# Nanobody swaps against an Xcc1710-like domain-containing protein

Target sequence: MSLQLQTDSGQKLFTGHGEGYVSVNTHRYRQPIVVMAAEVRTDWPATDFAALTSAHFEYFLALQPEVLLLGTGARQQFAHPELYRELIKARIGIEFMDTPAACRTYNILVAEDRKVVAAVLI

Starting nanobody (VHH), numbered sequentially rather than by an antibody scheme: QVQLVESGGGLVQSGDSLRLSCTASGRVFTFLALGWYRQAPGKRRELVADIILYDELEYADSVKGRFTISRDNTKDTVYLQMNSLKPEDTAVYYCNALVLSPRGNYWGKGTQVTVSS

In silico complex, binder last:
């Protein structure tokens, strides 16, 4: 189904968050999602932070963001750089923050017309 | 709060060698990437060579076999050995560090390399 019909160039923005969910525009998501200005993706296979692998980071190579915001859930967590080596080689910036912070930061960067992707864990 | 200072540039003849060095000032605990870019007049800045996570070397195709990147084992100085220099290597060479701690993408002011025929 189409995401919406009321805006011809509508940006995807975080509109809320809470226990076990984030909201983008008018939709609530209770699973990890990937958000960028044009779309929300639900096919990122990440489950929780401890289970992240290099393949989960390499997912973003095809998207070629200027910066990837990784929302790590309720608390900020940091992956060992070996897991995101391929992002480093591609010069994709990565920032780790708790998911509420990732939501807020993403909205700021999209408003500044930056090529940002937010990948949030719940 | 990290400063990168390049040295070793100059004017040389085709076929000569130069060694560039770059020293980070300030406390750097972790490099994600450390290396060299160059920009010729009227051209875009391009990667020359870098070291990824201390153990993976990358080279532009145009310099493979002629240039060698290395670092001091103490982690604060990176070198670019440039052999068999050609006029097309003429550019300003910039040191670049992508640093995890303290986080940032840092650039030096550049050092001129001019290769005459």

The site on this Xcc1710-like domain-containing protein included a helix carrying Pro81, Glu82, Arg85, Ile88 and Lys89, a loop bearing Arg91, and a strand running from Gly93 to Met97. Nearby lay the target's Leu69, Phe78, Thr105, Leu109 and Arg114. The starting nanobody met the helix with CDR1 and CDR2, held Arg91 with its Tyr37 and Asp50, and reached the strand with CDR3.

All structures were computed, as was every judgment of whether a swap strengthened, weakened or preserved binding. Each trial was built on and compared with the reference, the best design up to that point.

## Trial 1: D55G+R103E

When D55G+R103E was introduced, the predicted complex was tighter. In CDR2, Asp55 had formed a salt bridge with target Arg85 but also sat near the like-charged Glu82, while Gly55 made no lasting contact. In CDR3, Arg103 had bonded to target Glu95 and the Ile94 backbone, whereas Glu103 hydrogen-bonded through its backbone to target Arg114.

The nanobody shifted, bringing its Leu98 against target Ile88 and Arg91 and its Tyr54 against Glu82, while its Leu32 and Leu53 lost some helix contacts. Relief of charge repulsion may have helped, but neither swap could be credited alone. Both were carried forward.

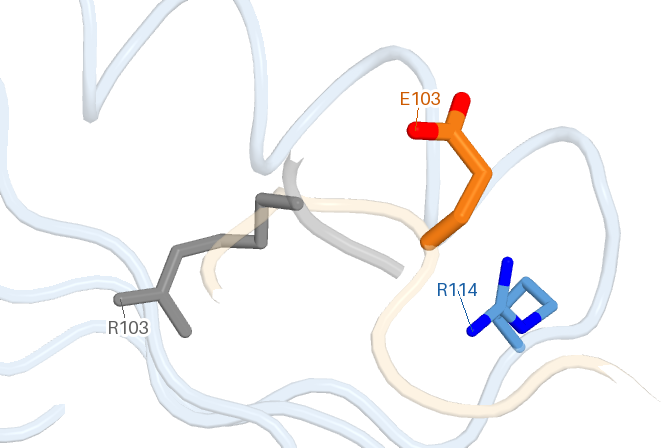
R103E near target Arg114, with the old binder laid onto the new pose, the old side chain gray, the new one orange and target residues blue. In every panel, a dashed line is a polar contact in that particular model; the discussion ignores those that don't recur across predictions.

## Trial 2: L100I+S101Y

Carrying L100I+S101Y, the modelled complex appeared far less stable than the reference. In CDR3, Leu100 had nestled against target Phe78, Ile94 and Phe96, and Ser101 had made a backbone-to-backbone hydrogen bond with Ile94. The variant could not be placed reliably. Branching at 100 or bulk at 101 may have disturbed the close fit to the strand, and the pair was dropped.

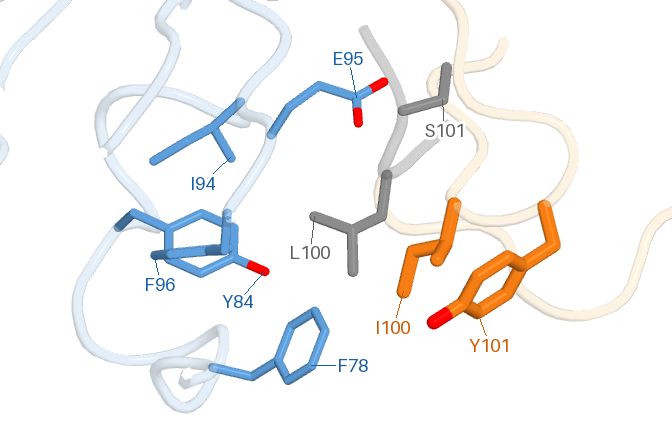
L100I+S101Y beside target Phe78, Ile94, Glu95 and Phe96.

## Trial 3: P102I

The P102I mutant looked like an improvement in the prediction. Pro102 in CDR3 had rested on target Glu95 and Thr105. Ile102 kept the Glu95 contact and made a backbone hydrogen bond to target Arg114, while the nanobody's Asn105 settled against Arg91. Replacing proline probably freed the backbone to adjust while keeping a nonpolar side chain there. The swap joined the reference.

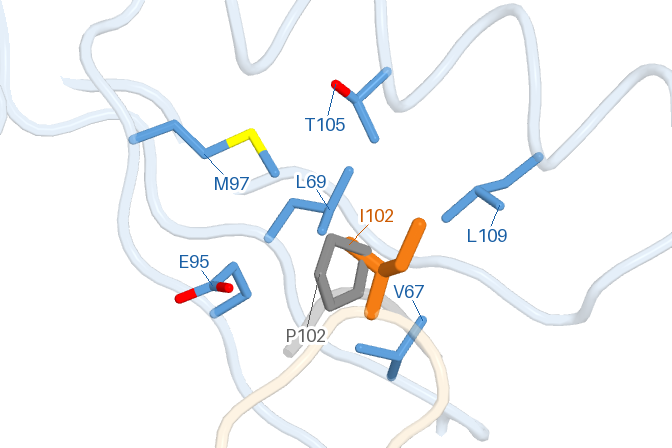
P102I among target Val67, Leu69, Glu95, Met97, Thr105 and Leu109.

## Trial 4: G104P

G104P was probably indistinguishable from the reference in computed binding. Gly104 in CDR3 had only grazed target Gly93, and the proline ring lay more fully against it. The nanobody's Tyr37 gained a hydrogen bond to Arg91, but its Asn105 lost contact there. Its Glu103 formed a salt bridge with target Arg114 while nearing the like-charged Glu66. These changes may have cancelled out, and Gly104 stayed.

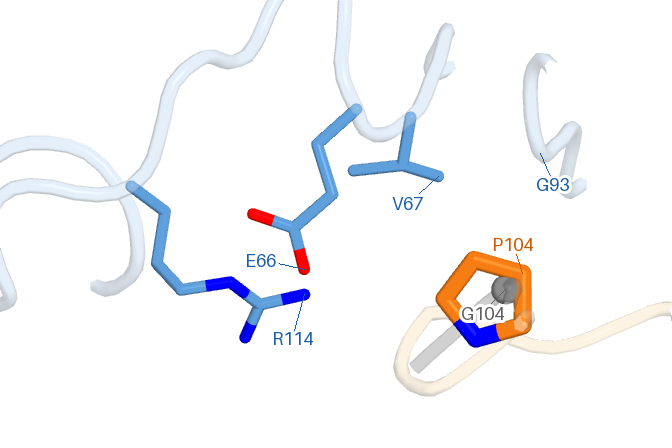
G104P with target Glu66, Val67, Gly93 and Arg114.

## Trial 5: D50Y

D50Y seemed to hurt predicted binding badly. Asp50 in CDR2 had formed a salt bridge with target Arg91, whereas Tyr50 merely brushed Lys89. The pose moved, and the nanobody's Asn105 also left Arg91. A large neutral ring was apparently a poor substitute for a compact acid facing this arginine, so Asp50 was retained.

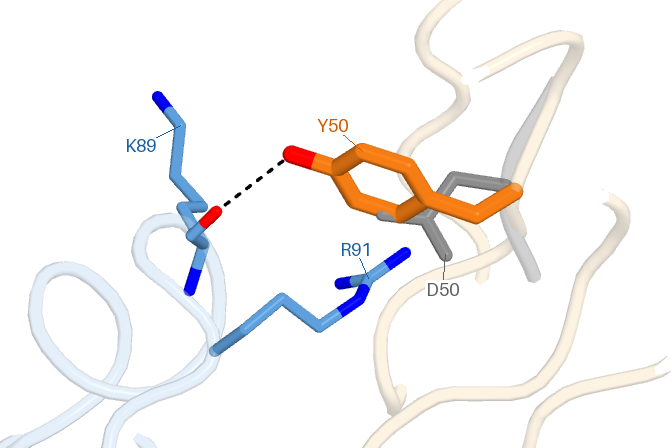
D50Y near target Lys89 and Arg91.

## Trial 6: Y54D+E103R

Y54D+E103R, compared with the reference, was predicted to preserve affinity. Tyr54 in CDR2 had made only a glancing contact with target Pro81, and Asp54 found no steady partner. Glu103 had lightly touched target Arg114, while Arg103 formed a salt bridge with Glu112 but stood close to Arg114's positive charge.

The nanobody's Ile52 and Leu53 gained helix contacts, and its Asn105 lost Arg91. Attraction and repulsion at 103 may have balanced, though the swaps were not separated. Neither was kept.

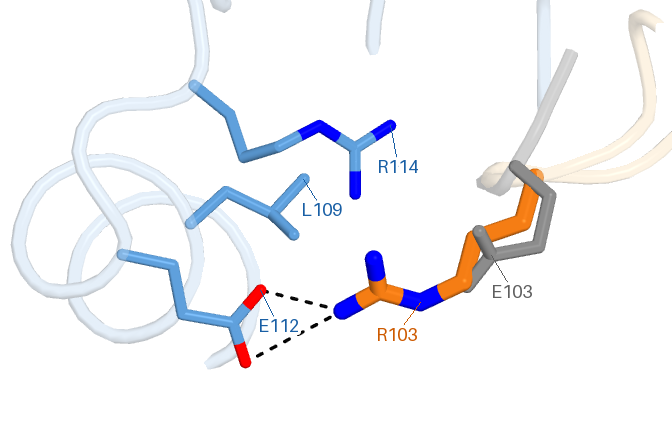
E103R with target Leu109, Glu112 and Arg114.

## Trial 7: I52W+L98Q

With I52W+L98Q introduced, the predicted complex was much weaker. Ile52 in CDR2 had leaned on target Lys89, and Leu98 in CDR3 on Ile88 and Arg91. No dependable pose emerged for the variant. Tryptophan may have crowded the helix, or glutamine may have spoiled a nonpolar contact, but the trial could not distinguish these. Both were discarded.

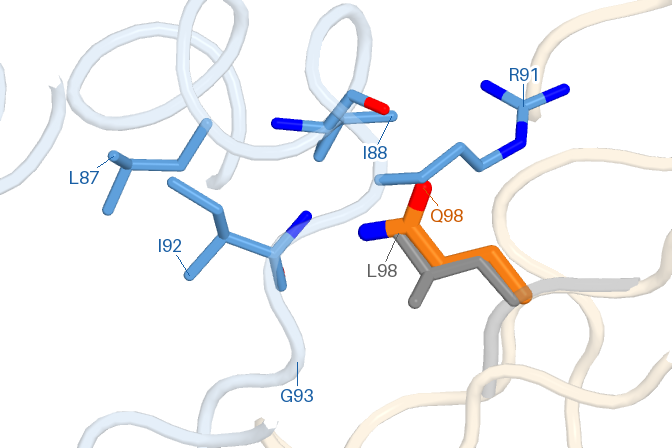
L98Q laid onto the earlier design's pose, near target Ile88, Arg91 and Gly93.

## Trial 8: S101V

Carrying S101V, the complex appeared far less stable in the model. Ser101's backbone hydrogen bond with target Ile94 disappeared, leaving Val101 in faint contact with Glu95. The neighboring Ile102 also lost its backbone bond to target Arg114. Valine branches right beside the backbone and probably kept the loop from lying along the strand. The reference was unchanged.

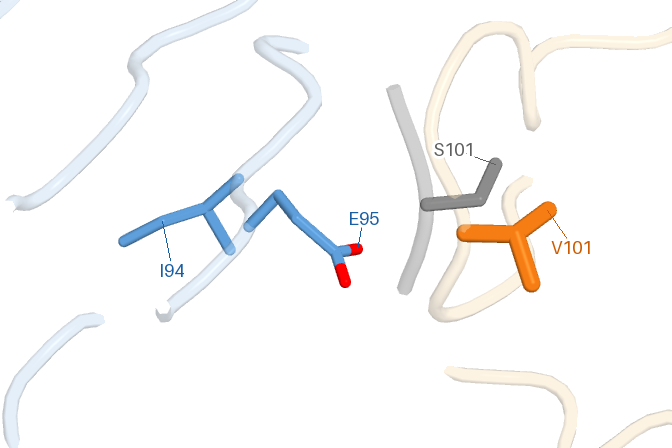
S101V beside target Ile94 and Glu95.

## Trial 9: G35F

The G35F mutant looked like a large step backward in predicted binding. Gly35, at the end of CDR1, had sat just within reach of target Arg91, and with phenylalanine there the binding position became uncertain. Glycine's lack of a side chain plausibly left room for the arginine, room that a ring would fill. Gly35 stayed.

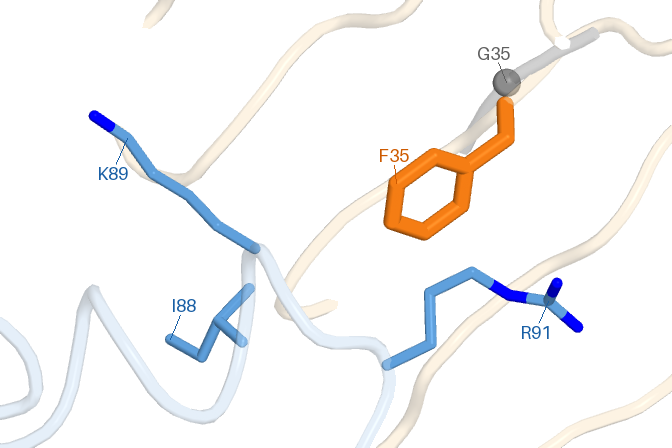
G35F near target Ile88, Lys89 and Arg91.

## Trial 10: L100F

L100F was probably looser than the reference, according to the computation. Leu100 had lain against target Ile94 and Phe96, while Phe100 met Phe78 and Phe96 instead. The nanobody's Ile52 gained contact with Ile88, but its Ser101 lost the backbone bond to Ile94. The ring matched the patch's hydrophobic character, yet its shape may have levered the loop off the strand. Leucine was retained.

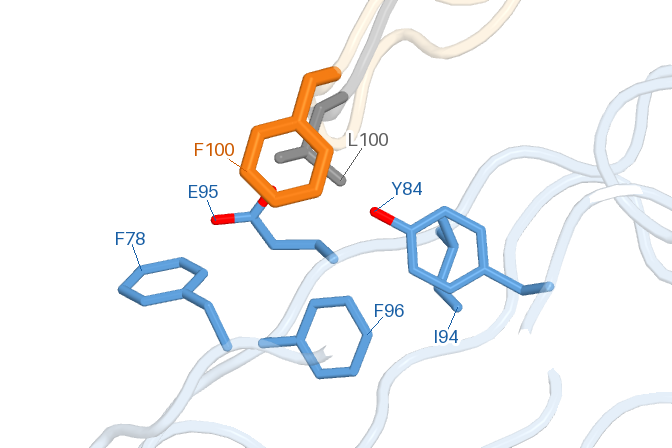
L100F among target Phe78, Tyr84, Ile94 and Phe96.

## Trial 11: E103T

E103T seemed to hurt modelled binding. Glu103 had been only marginally in contact with target Arg114, and Thr103 had no persistent contact. So small a change in contacts did not readily explain the result, although a short, neutral side chain may have been unable to reach the charged residues nearby. The swap was dropped.

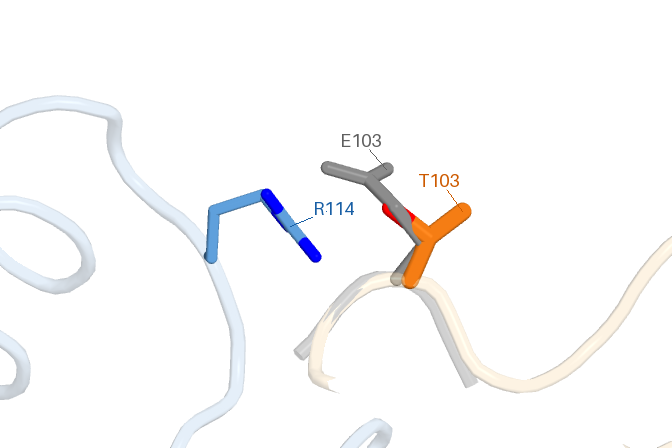
E103T near target Arg114.

## Trial 12: S101H

S101H, compared with the reference, was predicted to reduce affinity. His101 only skimmed target Ile94 and Glu95, without the backbone bond Ser101 had made to Ile94. The nanobody's Ile102 switched its backbone bond from target Arg114 to Glu95, and its Glu103 gained a salt bridge with Arg114. These apparently did not make up for the lost pairing. As with valine, a larger side chain seemed to fit poorly, and it was not kept.

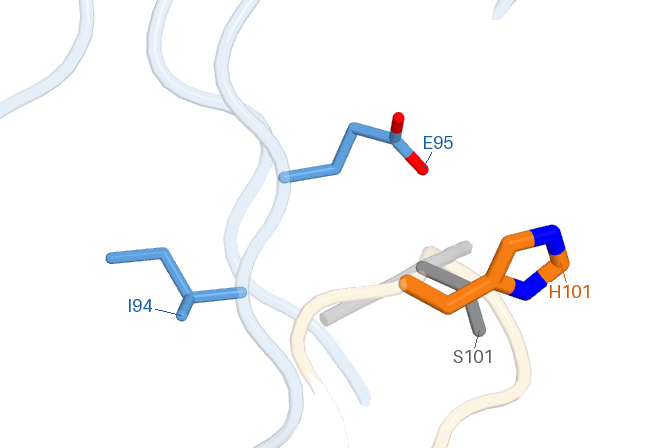
S101H beside target Ile94 and Glu95.

## Trial 13: N96Y

When N96Y was introduced, the computed complex was much weaker. Asn96, at the base of CDR3, had both touched target Arg91 and hydrogen-bonded to it. Tyr96 kept the contact but not the bond. This suggested that Arg91 needed a small, well-placed polar partner here, and Asn96 remained.

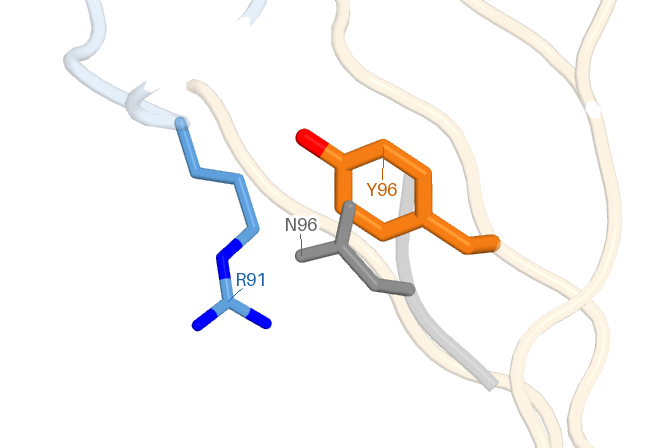
N96Y against target Arg91.

## Trial 14: S101G

Carrying S101G, the predicted complex appeared more stable than the reference. Gly101 preserved the backbone bond that serine had made with target Ile94. The nanobody's Ile102 reached target Leu69, its Glu103 formed a salt bridge with Arg114, and its Leu53 met Glu82. The Ile102 backbone bond to Arg114 and the Asn105 contact with Arg91 were lost.

Together with the valine and histidine results, this suggested that position 101 contributed through its backbone and that removing the side chain let the loop settle. The swap entered the reference.

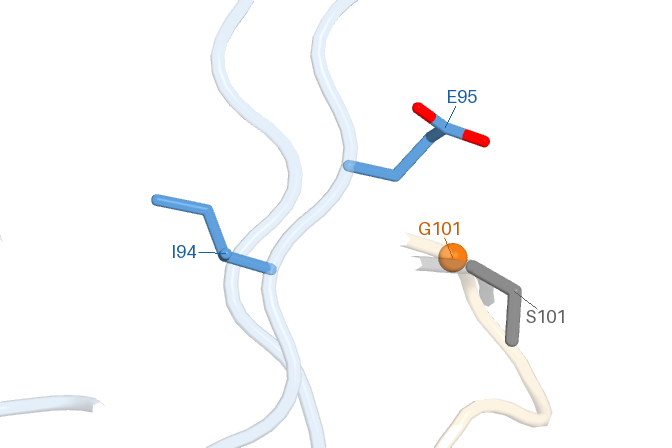
S101G beside target Ile94 and Glu95.

## Trial 15: E58I

The E58I mutant looked like a wash in the prediction. Glu58 in CDR2 had lain along target Lys89 and formed a salt bridge with it, and Ile58 kept only the nonpolar contact. The charge pair evidently added little, perhaps because water competed for it. Glu58 stayed.

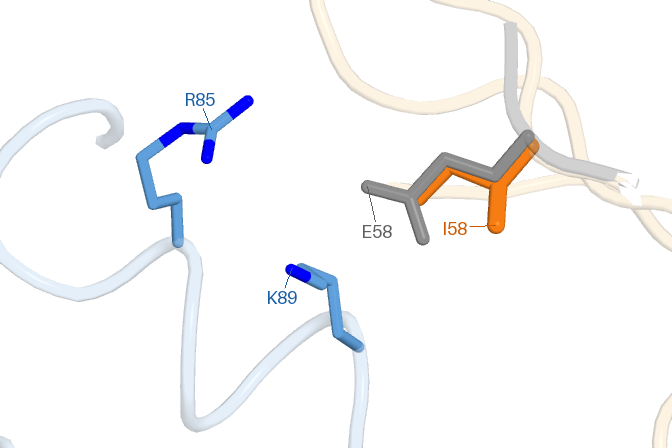
E58I near target Arg85 and Lys89.

## Trial 16: E58I+E103Y

E58I+E103Y was probably indistinguishable from the reference in predicted binding. Ile58 again touched target Lys89 without a salt bridge. Tyr103 traded glutamate's salt bridge with target Arg114 for contact with Leu109 and Arg114 and a hydrogen bond to Glu112, while the nanobody's Ile102 left Leu69. Since E58I alone had been neutral, the exchange at 103 was probably about even too. Neither swap was adopted.

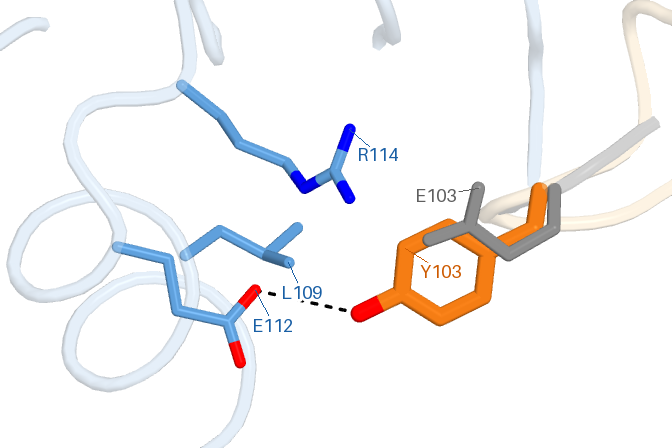
E103Y with target Leu109, Glu112 and Arg114.

## Trial 17: I52E

I52E seemed to hurt computed binding severely. Ile52 had rested against target Lys89, whereas Glu52 formed a salt bridge with Arg85. The neighboring Leu53 lost its contacts with target Glu82 and Ile88. The new charge pair apparently could not replace the close fit against the helix, and Ile52 was retained.

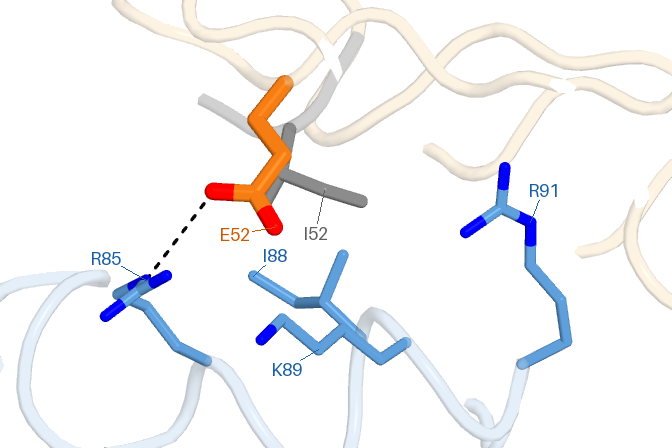
I52E among target Arg85, Ile88, Lys89 and Arg91.

## The resulting design

The best design came from trial 14 and carried D55G+S101G+P102I+R103E. It was predicted to bind far better than the start, with a confidently modelled interface.

Final sequence: QVQLVESGGGLVQSGDSLRLSCTASGRVFTFLALGWYRQAPGKRRELVADIILYGELEYADSVKGRFTISRDNTKDTVYLQMNSLKPEDTAVYYCNALVLGIEGNYWGKGTQVTVSS

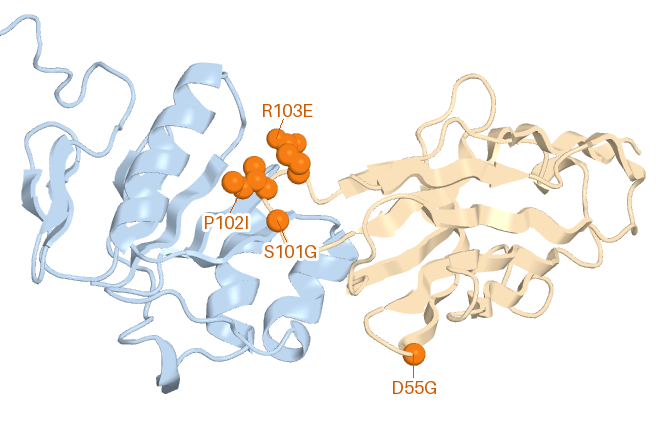
The whole final complex, with the target pale blue, the nanobody pale orange and side chains that differ from the start shown as orange spheres.

## What the target wanted from a binder

The predictions favored compact polar partners around target Arg91: an acid at nanobody position 50, asparagine at 96 and no side chain at 35. An aromatic ring at any of these positions was heavily penalized. Against the target helix, the favored design used the aliphatic Leu32, Ile52, Leu53 and Leu98, with its Glu56 paired to Arg85. An acid at 52 was one to avoid, even though it made a salt bridge.

Along the target strand, the models preferred nanobody Leu100 against Phe78, Ile94 and Phe96, Gly101 for the backbone bond to Ile94, and Ile102 against Leu69, Glu95 and Leu109. Phenylalanine at 100 and valine or histidine at 101 each cost that bond and lowered predicted affinity.

Other nanobody positions were more forgiving, with isoleucine tolerated at 58 and proline at 104. Position 103 appeared to accept side chains long enough to reach target Glu112 or Arg114 (glutamate, or arginine or tyrosine within paired swaps), while the shorter threonine was disfavored.